User: The target is excinuclease ABC subunit A from an unclassified Campylobacter, possibly just one domain of it.

Target sequence: MKKFLSIVAALAVCANFAFAKNEVKKFSISKALSDPAVKSVLDPSVKLSFGKKGGGKKITGLISSNKKANKVGKSEEEACFRAFASAMISFQERAKREGGNKAVNLSSYYYKHEFVSDKEFECGIGNIMVGVTFRGYIAK

Starting nanobody, numbered sequentially along the chain: EVQLVESGGGLVQAGGSLRLFCAASGFNTSDYVMAWLRQAPGKRREWVALIDEDDSTVYADSVKDRFTISRDNAKNTVSLQMNSLKPEDTAIYFCARYRDIVIDLWGQGTQVTVSS

A model of the two together, with the target as the first chain:
Amino acid sequence: MKKFLSIVAALAVCANFAFAKNEVKKFSISKALSDPAVKSVLDPSVKLSFGKKGGGKKITGLISSNKKANKVGKSEEEACFRAFASAMISFQERAKREGGNKAVNLSSYYYKHEFVSDKEFECGIGNIMVGVTFRGYIAK
Amino acid sequence: EVQLVESGGGLVQAGGSLRLFCAASGFNTSDYVMAWLRQAPGKRREWVALIDEDDSTVYADSVKDRFTISRDNAKNTVSLQMNSLKPEDTAIYFCARYRDIVIDLWGQGTQVTVSS
Repeated sequence: MKKFLSIVAALAVCANFAFAKNEVKKFSISKALSDPAVKSVLDPSVKLSFGKKGGGKKITGLISSNKKANKVGKSEEEACFRAFASAMISFQERAKREGGNKAVNLSSYYYKHEFVSDKEFECGIGNIMVGVTFRGYIAK
Repeated sequence: EVQLVESGGGLVQAGGSLRLFCAASGFNTSDYVMAWLRQAPGKRREWVALIDEDDSTVYADSVKDRFTISRDNAKNTVSLQMNSLKPEDTAIYFCARYRDIVIDLWGQGTQVTVSS
């Protein structure tokens, strides 16, 4: 039974590699924050700080947000900026609920792969969907 | 047990309409991005319509303004209303669930045949 399950799992992994369309690409945080569509949905009263940046007193433990967007009618960059914006909204909404005014140490954590940067974020590229995962803290 | 079961396929004349249904069990469709895809004979499977967790919808260009995807949370179903059908819409239609950015659950498919 264990040997059969291992063979099936190996075949499934090999099949996924043979059909792998899910890439992880890096995109500019500053460009995403400057994008008019992204700016229009973010709340400027809740500051966002990336990488090792961000001051204040942390009032939460480490929080994750996993968000996705569709690529229909969009470039990969535009779709990833949309998923990025959804993740930032999630942190801003959490900050308001917790009585904080900023989200700090925001870093990519796509498929549990930590990528700490104040310049870029990781975005997974699927067939129709793209996705981001961020981790960070709420602060005051 | 987690599954998707499609129904409502059949034979229809060009210009006609059909409504497909996708019944989900073992999970709530409102927690997932759900989609319809189709596969015509000798062709690759292609996406048709998608509905996200907030009921926002997108469509392939070939079906836009003719097909409507919708969700009924009370019945835990996703539907595809297909109007103004063309012979080119002949295919097996599949309901699918996205987990993150990949499909992790497929239905068995329902045949739609559009005659001239």

Every structure and binding outcome here is a computed prediction, with no experimental measurement behind it.

What does D100L, in the nanobody's CDR3, do in the first round?

Model: Predicted affinity rises, and this variant becomes the incumbent. Asp100 hydrogen-bonds to the target's Asn66, whereas Leu100 rests against its Lys68. Lysine has a long hydrocarbon stem beneath its charge, which may suit a nonpolar neighbour. Elsewhere, the binder's Leu37 and Arg45 reach target Phe19 and its Val102 reaches Ala20, while its Ile101 leaves Gly126.

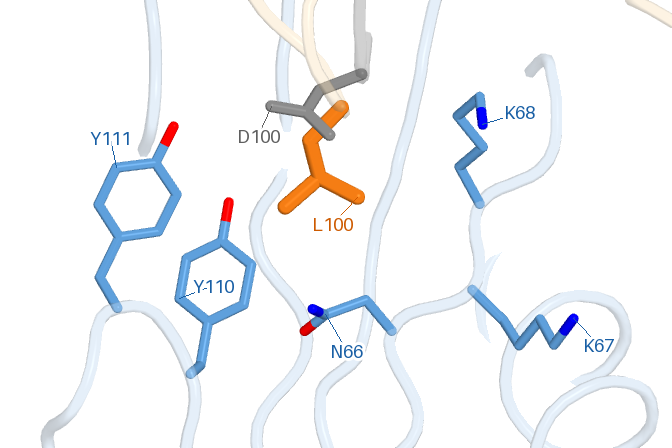
D100L beside Asn66, Lys68 and Tyr110, with the old side chain in gray, the new one in orange and target residues in blue. In every panel, a dashed line is a polar contact in that particular model; a bond that most other predictions lack is treated as absent in the text.

User: What about L50Y/Y98L, in CDR2 and CDR3?

Model: Predicted binding is much weaker. Leu50 only grazes the target's Ile128 and Met129, while Tyr50 lies against both and hydrogen-bonds to Asn70. At 98, however, leucine nearly loses the contact tyrosine makes with Met129. That loss may outweigh the additions, or Tyr50 may fit awkwardly. The D100L design stays.

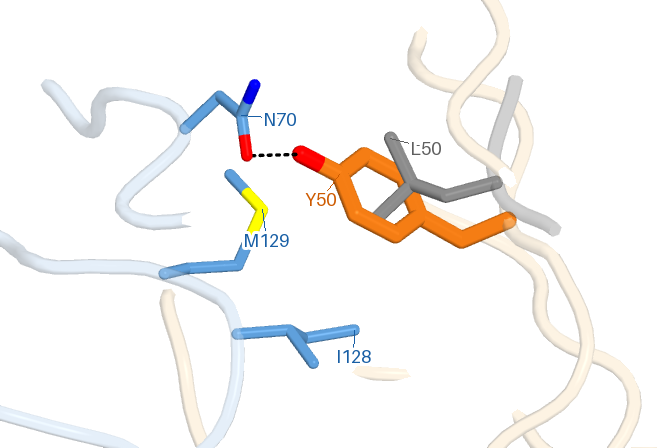
L50Y with the target's Asn70, Ile128 and Met129.

User: How does L100F/V102L fare, with both mutations in CDR3?

Model: It is superior by the score and takes over as incumbent. Where Leu100 rests on target Lys68, Phe100 spreads across Asn66, Lys67, Lys68, Tyr110, Tyr111 and Gly131. A flat ring plausibly suits this mix of aromatic and lysine side chains. Position 102 shifts from target Ala20 to Asn22, and binder Tyr98 gains a hydrogen bond to Asn127, although several contacts with Phe19 disappear. This round cannot divide the credit between the mutations.

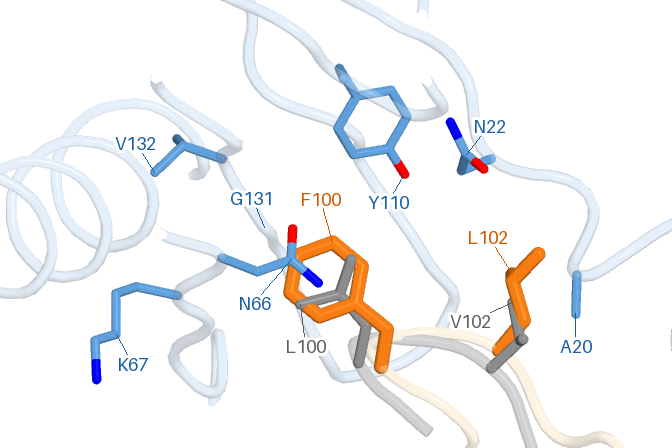
L100F/V102L among target residues including Asn22, Asn66, Lys67 and Tyr110.

User: And I103F, further along that loop?

Model: Predicted affinity falls sharply, so Ile103 is kept. The isoleucine only brushes the target's Asn127, yet with phenylalanine the complex has no reliable modelled arrangement. So light a contact doesn't explain the loss. Perhaps the ring disturbs the shape of CDR3.

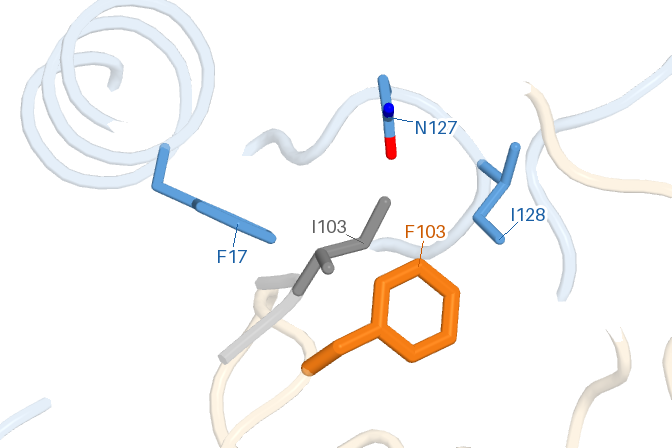
I103F near the target's Phe17, Asn127 and Ile128.

User: What happens with R99V/F100E?

Model: The predicted effect is strongly negative, and the incumbent stands. Arg99 skims target Tyr111, and Val99 has no consistent partner. Glu100 hydrogen-bonds to Tyr111 but gives up the broad surface that Phe100 covers. An acid might seem a natural match for the target's Lys67 and Lys68, but no salt bridge appears. Losing the ring is a likely cause, though Val99 may contribute.

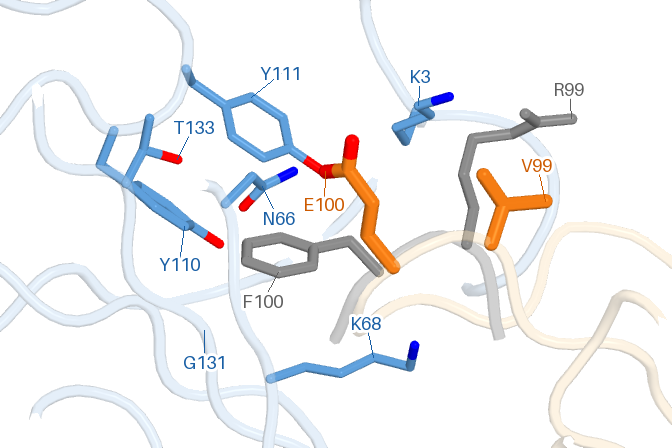
R99V/F100E with target residues including Asn66, Lys68, Tyr110 and Tyr111.

User: Next is I101M/I103W, also in CDR3. What comes of it?

Model: Predicted binding is far weaker, and neither mutation is kept. In the incumbent, Ile101 nestles against the target's Gly124, Met129 and Val130, while Ile103 lightly touches Asn127. The variant cannot be placed with confidence. Tryptophan may repeat the trouble seen with phenylalanine at 103, so the cost of the more flexible Met101 remains unknown.

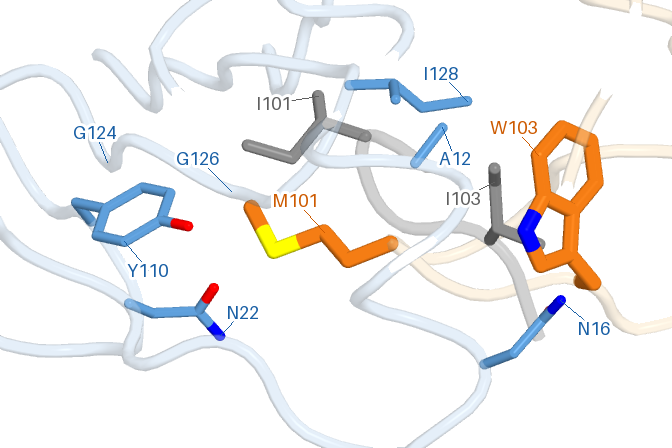
I101M/I103W near target residues including Asn22, Gly124, Gly126 and Ile128.

User: How about I101F/D104N?

Model: This pair is far inferior by the score, leaving the incumbent in place. Its position on the target is uncertain, so no new contacts can be trusted. Asp104 has no regular target partner, which puts suspicion on Phe101: a ring may not fit where isoleucine meets target Gly124 and Val130. Removing the charge at 104 could also alter the loop.

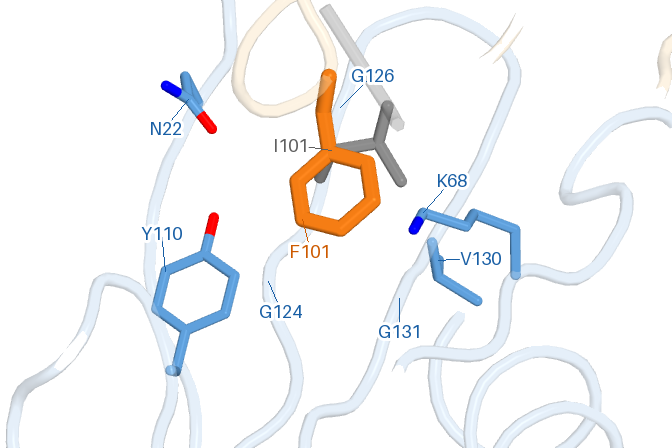
I101F with target residues including Tyr110, Gly124 and Val130.

User: What does Y59V/I103T do, pairing CDR2 with CDR3?

Model: Predicted affinity falls, and both mutations are dropped. Tyr59 and Ile103 have only glancing contacts, with target Val72 and Asn127 respectively, and their smaller replacements keep neither. The binder's Val58 also comes away from target Asn70. The original residues may help position their neighbours, but their roles cannot be separated here.

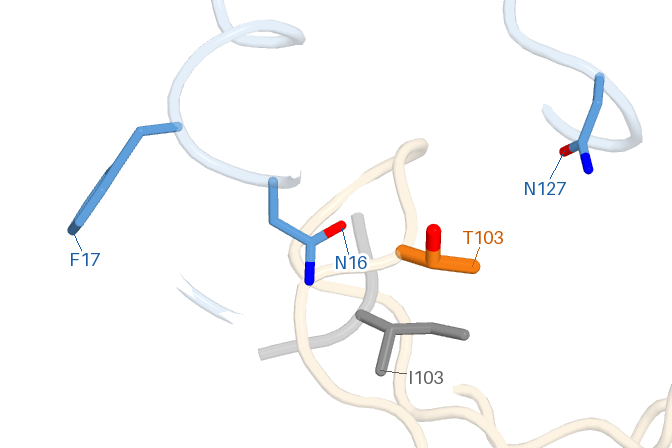
I103T beside the target's Asn16, Phe17 and Asn127.

User: And the combination L50Y/Y98E?

Model: Predicted binding weakens greatly, so the incumbent holds. Leu50 and Tyr98 now both lean on target Met129, and Tyr98 hydrogen-bonds to Asn127. The variant yields no dependable model of the complex. A charge beside the nonpolar methionine could be costly, but Tyr50 also appears in the round two loss, so either may be responsible.

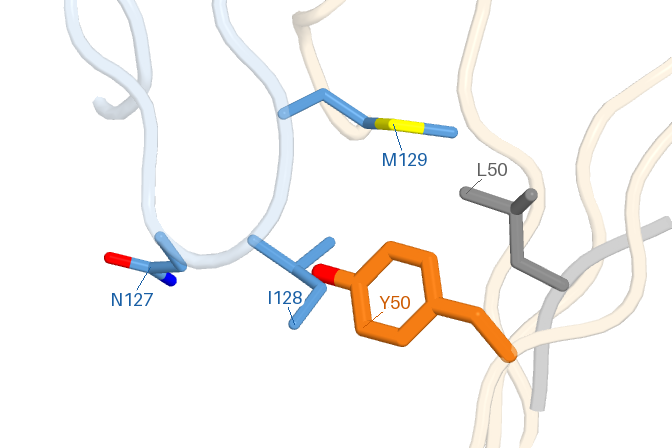
L50Y with the target's Asn127, Ile128 and Met129.

User: What is the result of Y98L/F100W?

Model: The predicted effect is negative, and the pair is not adopted. Trp100 covers the same target residues as Phe100 and adds a hydrogen bond to Tyr110. Leu98 touches target Ile128 but surrenders the tyrosine's contacts with Met129 and Asn127. Since the patch around 100 stays covered, losing the ring at 98 is a reasonable suspect, though tryptophan may carry its own cost.

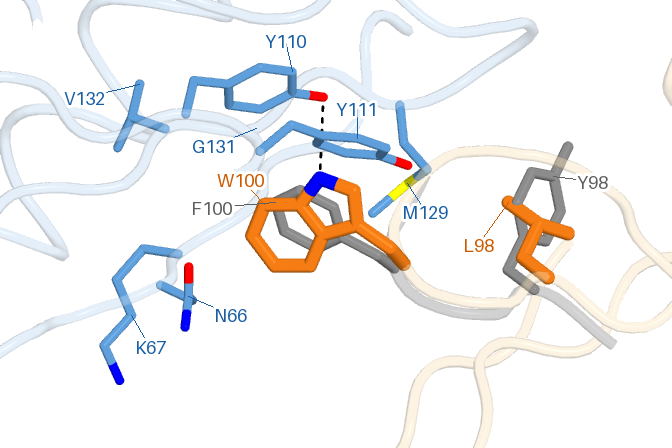
Y98L/F100W among target residues including Asn66, Tyr110, Tyr111 and Met129.

User: How does Y98F/R99K turn out?

Model: Predicted binding is stronger, making this the new incumbent. Phe98 lacks the hydroxyl that bonds to target Asn127, but sits against both Ile128 and Met129, a nonpolar pair that should suit a plain ring. Lys99 keeps the positive charge while losing arginine's faint touch on target Tyr111. The binder's Leu37 and Ile103 also regain Phe19. The hydrogen bond seems dispensable, although the gain belongs to the two mutations together.

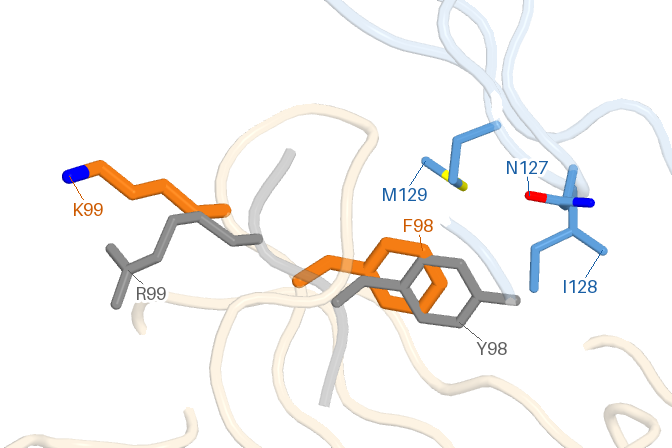
Y98F/R99K near the target's Asn127, Ile128 and Met129.

User: What about V33H/F98W, in CDR1 and CDR3?

Model: Predicted affinity falls, so Val33 and Phe98 remain. His33 keeps valine's contact with target Lys68 and adds Met129, while Trp98 meets Ile128 and Met129 just as phenylalanine does. These contacts don't account for the decline, though two larger side chains might crowd the methionine.

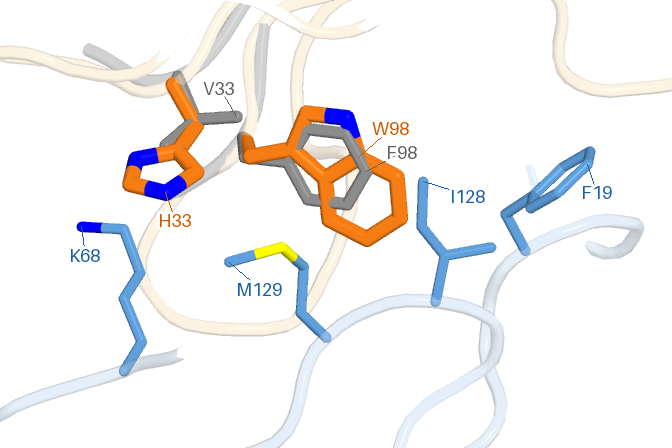
V33H/F98W with the target's Phe19, Lys68, Ile128 and Met129.

User: What does F100L do on its own?

Model: It is inferior by the score, and Phe100 stays. Leucine retains the target's Lys68, Tyr110 and Tyr111 but no longer reaches Asn66, Lys67 or Gly131. Binder Ile101 picks up Asn22, Ile125 and Gly126 without making up the difference. This single mutation shows that phenylalanine is favored over leucine here, probably because it covers more of the patch.

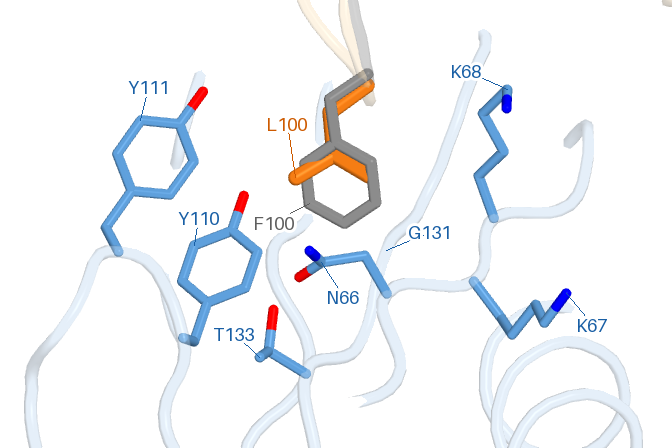
F100L among target residues including Asn66, Lys67, Tyr110 and Gly131.

User: And F98L/I101L?

Model: Predicted affinity drops steeply, and the incumbent is unchanged. Phe98 and Ile101 together grip the target's stretch from Ile128 to Val130, and with two leucines no convincing bound arrangement emerges. Both replacements are hydrophobic, so shape seems to matter: one removes a ring, and the other moves a branch point away from the backbone.

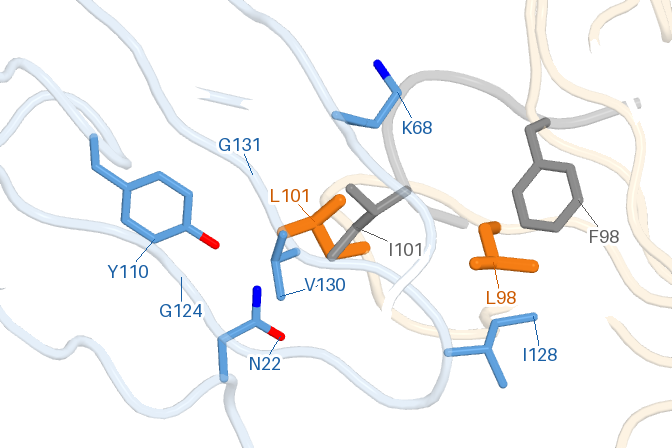
F98L/I101L near target residues including Gly124, Ile128 and Val130.

User: What happens with F98G/I101L?

Model: The predicted effect is again heavily negative, and the variant is set aside. Glycine removes the side chain that meets target Ile128 and Met129 and may loosen the loop. The placement is once more unreliable. Because Leu101 is shared with the previous round, its effect cannot be told apart from the changes at 98.

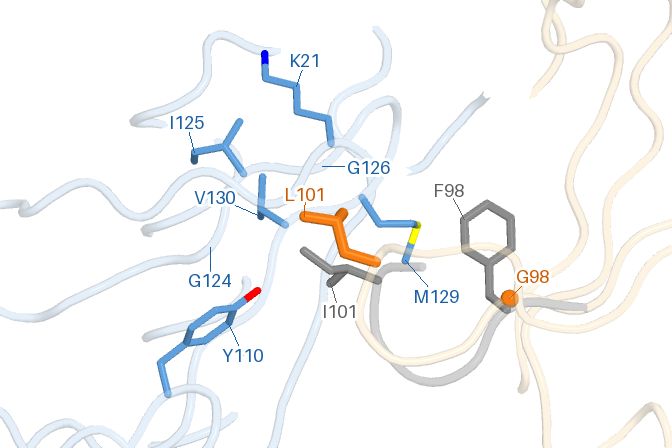
The F98G/I101L variant laid onto the earlier design's pose, near target residues including Gly124, Met129 and Val130.

User: How does L102M compare?

Model: Predicted binding is essentially unchanged, so the incumbent keeps Leu102. Methionine touches the same target residues, Ala20 and Asn22. This loop contact appears to accept either of these similarly sized nonpolar side chains.

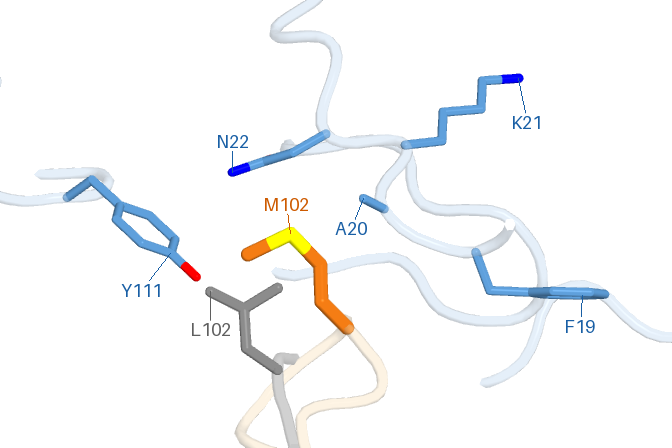
L102M beside target residues including Phe19, Ala20 and Asn22.

User: Which design is best overall, and what does this target want from a binder?

Model: The best is the round eleven design, which differs from the start by Y98F/R99K/D100F/V102L. Its predicted binding is far stronger than the starting nanobody's, and its interface is modelled with confidence.

Final sequence: EVQLVESGGGLVQAGGSLRLFCAASGFNTSDYVMAWLRQAPGKRREWVALIDEDDSTVYADSVKDRFTISRDNAKNTVSLQMNSLKPEDTAIYFCARFKFILIDLWGQGTQVTVSS

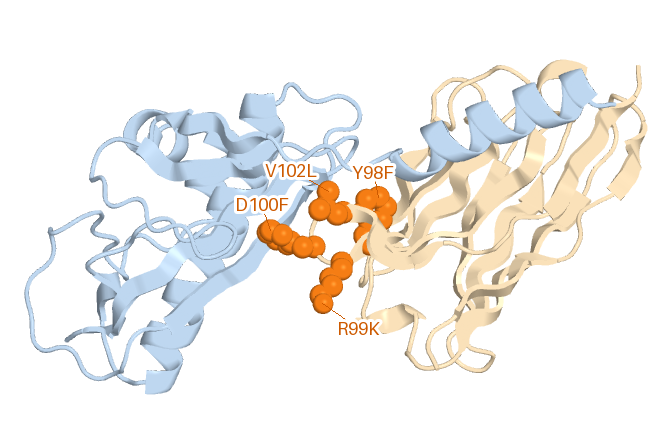
The whole final complex, with the target in pale blue, the binder in pale orange and side chains that differ from the start as orange spheres.

The predictions favor a hydrophobic CDR3 with particular shapes. The clearest preference is for phenylalanine at 100, spanning the target's Asn66 to Lys68, Tyr110, Tyr111 and Gly131. They also favor Phe98 against target Ile128 and Met129, and Ile101 against Gly124, Met129 and Val130, though those positions only ever change alongside others. Leucine or methionine serves at 102, and Ile103 is best retained.

Around this loop, the binder's Val33 and a salt bridge from its Glu53 hold target Lys68, and its Val58 meets Asn70 and Val72. Framework residues Leu37, Arg45, Trp47 and Trp106 join Ile103 around target Phe19, with Trp47 also touching Val72 and Ile128. Most of these supporting residues are never varied, so their importance is inferred from contacts.

The predictions argue against an acid at 100 and a bulky ring at 103. With less certainty, they discourage tyrosine at 50, a small or charged residue at 98, and replacing Ile101. Extra hydrogen bonds do not rescue variants that give up packing, so the predictions favor preserving the close nonpolar fit first.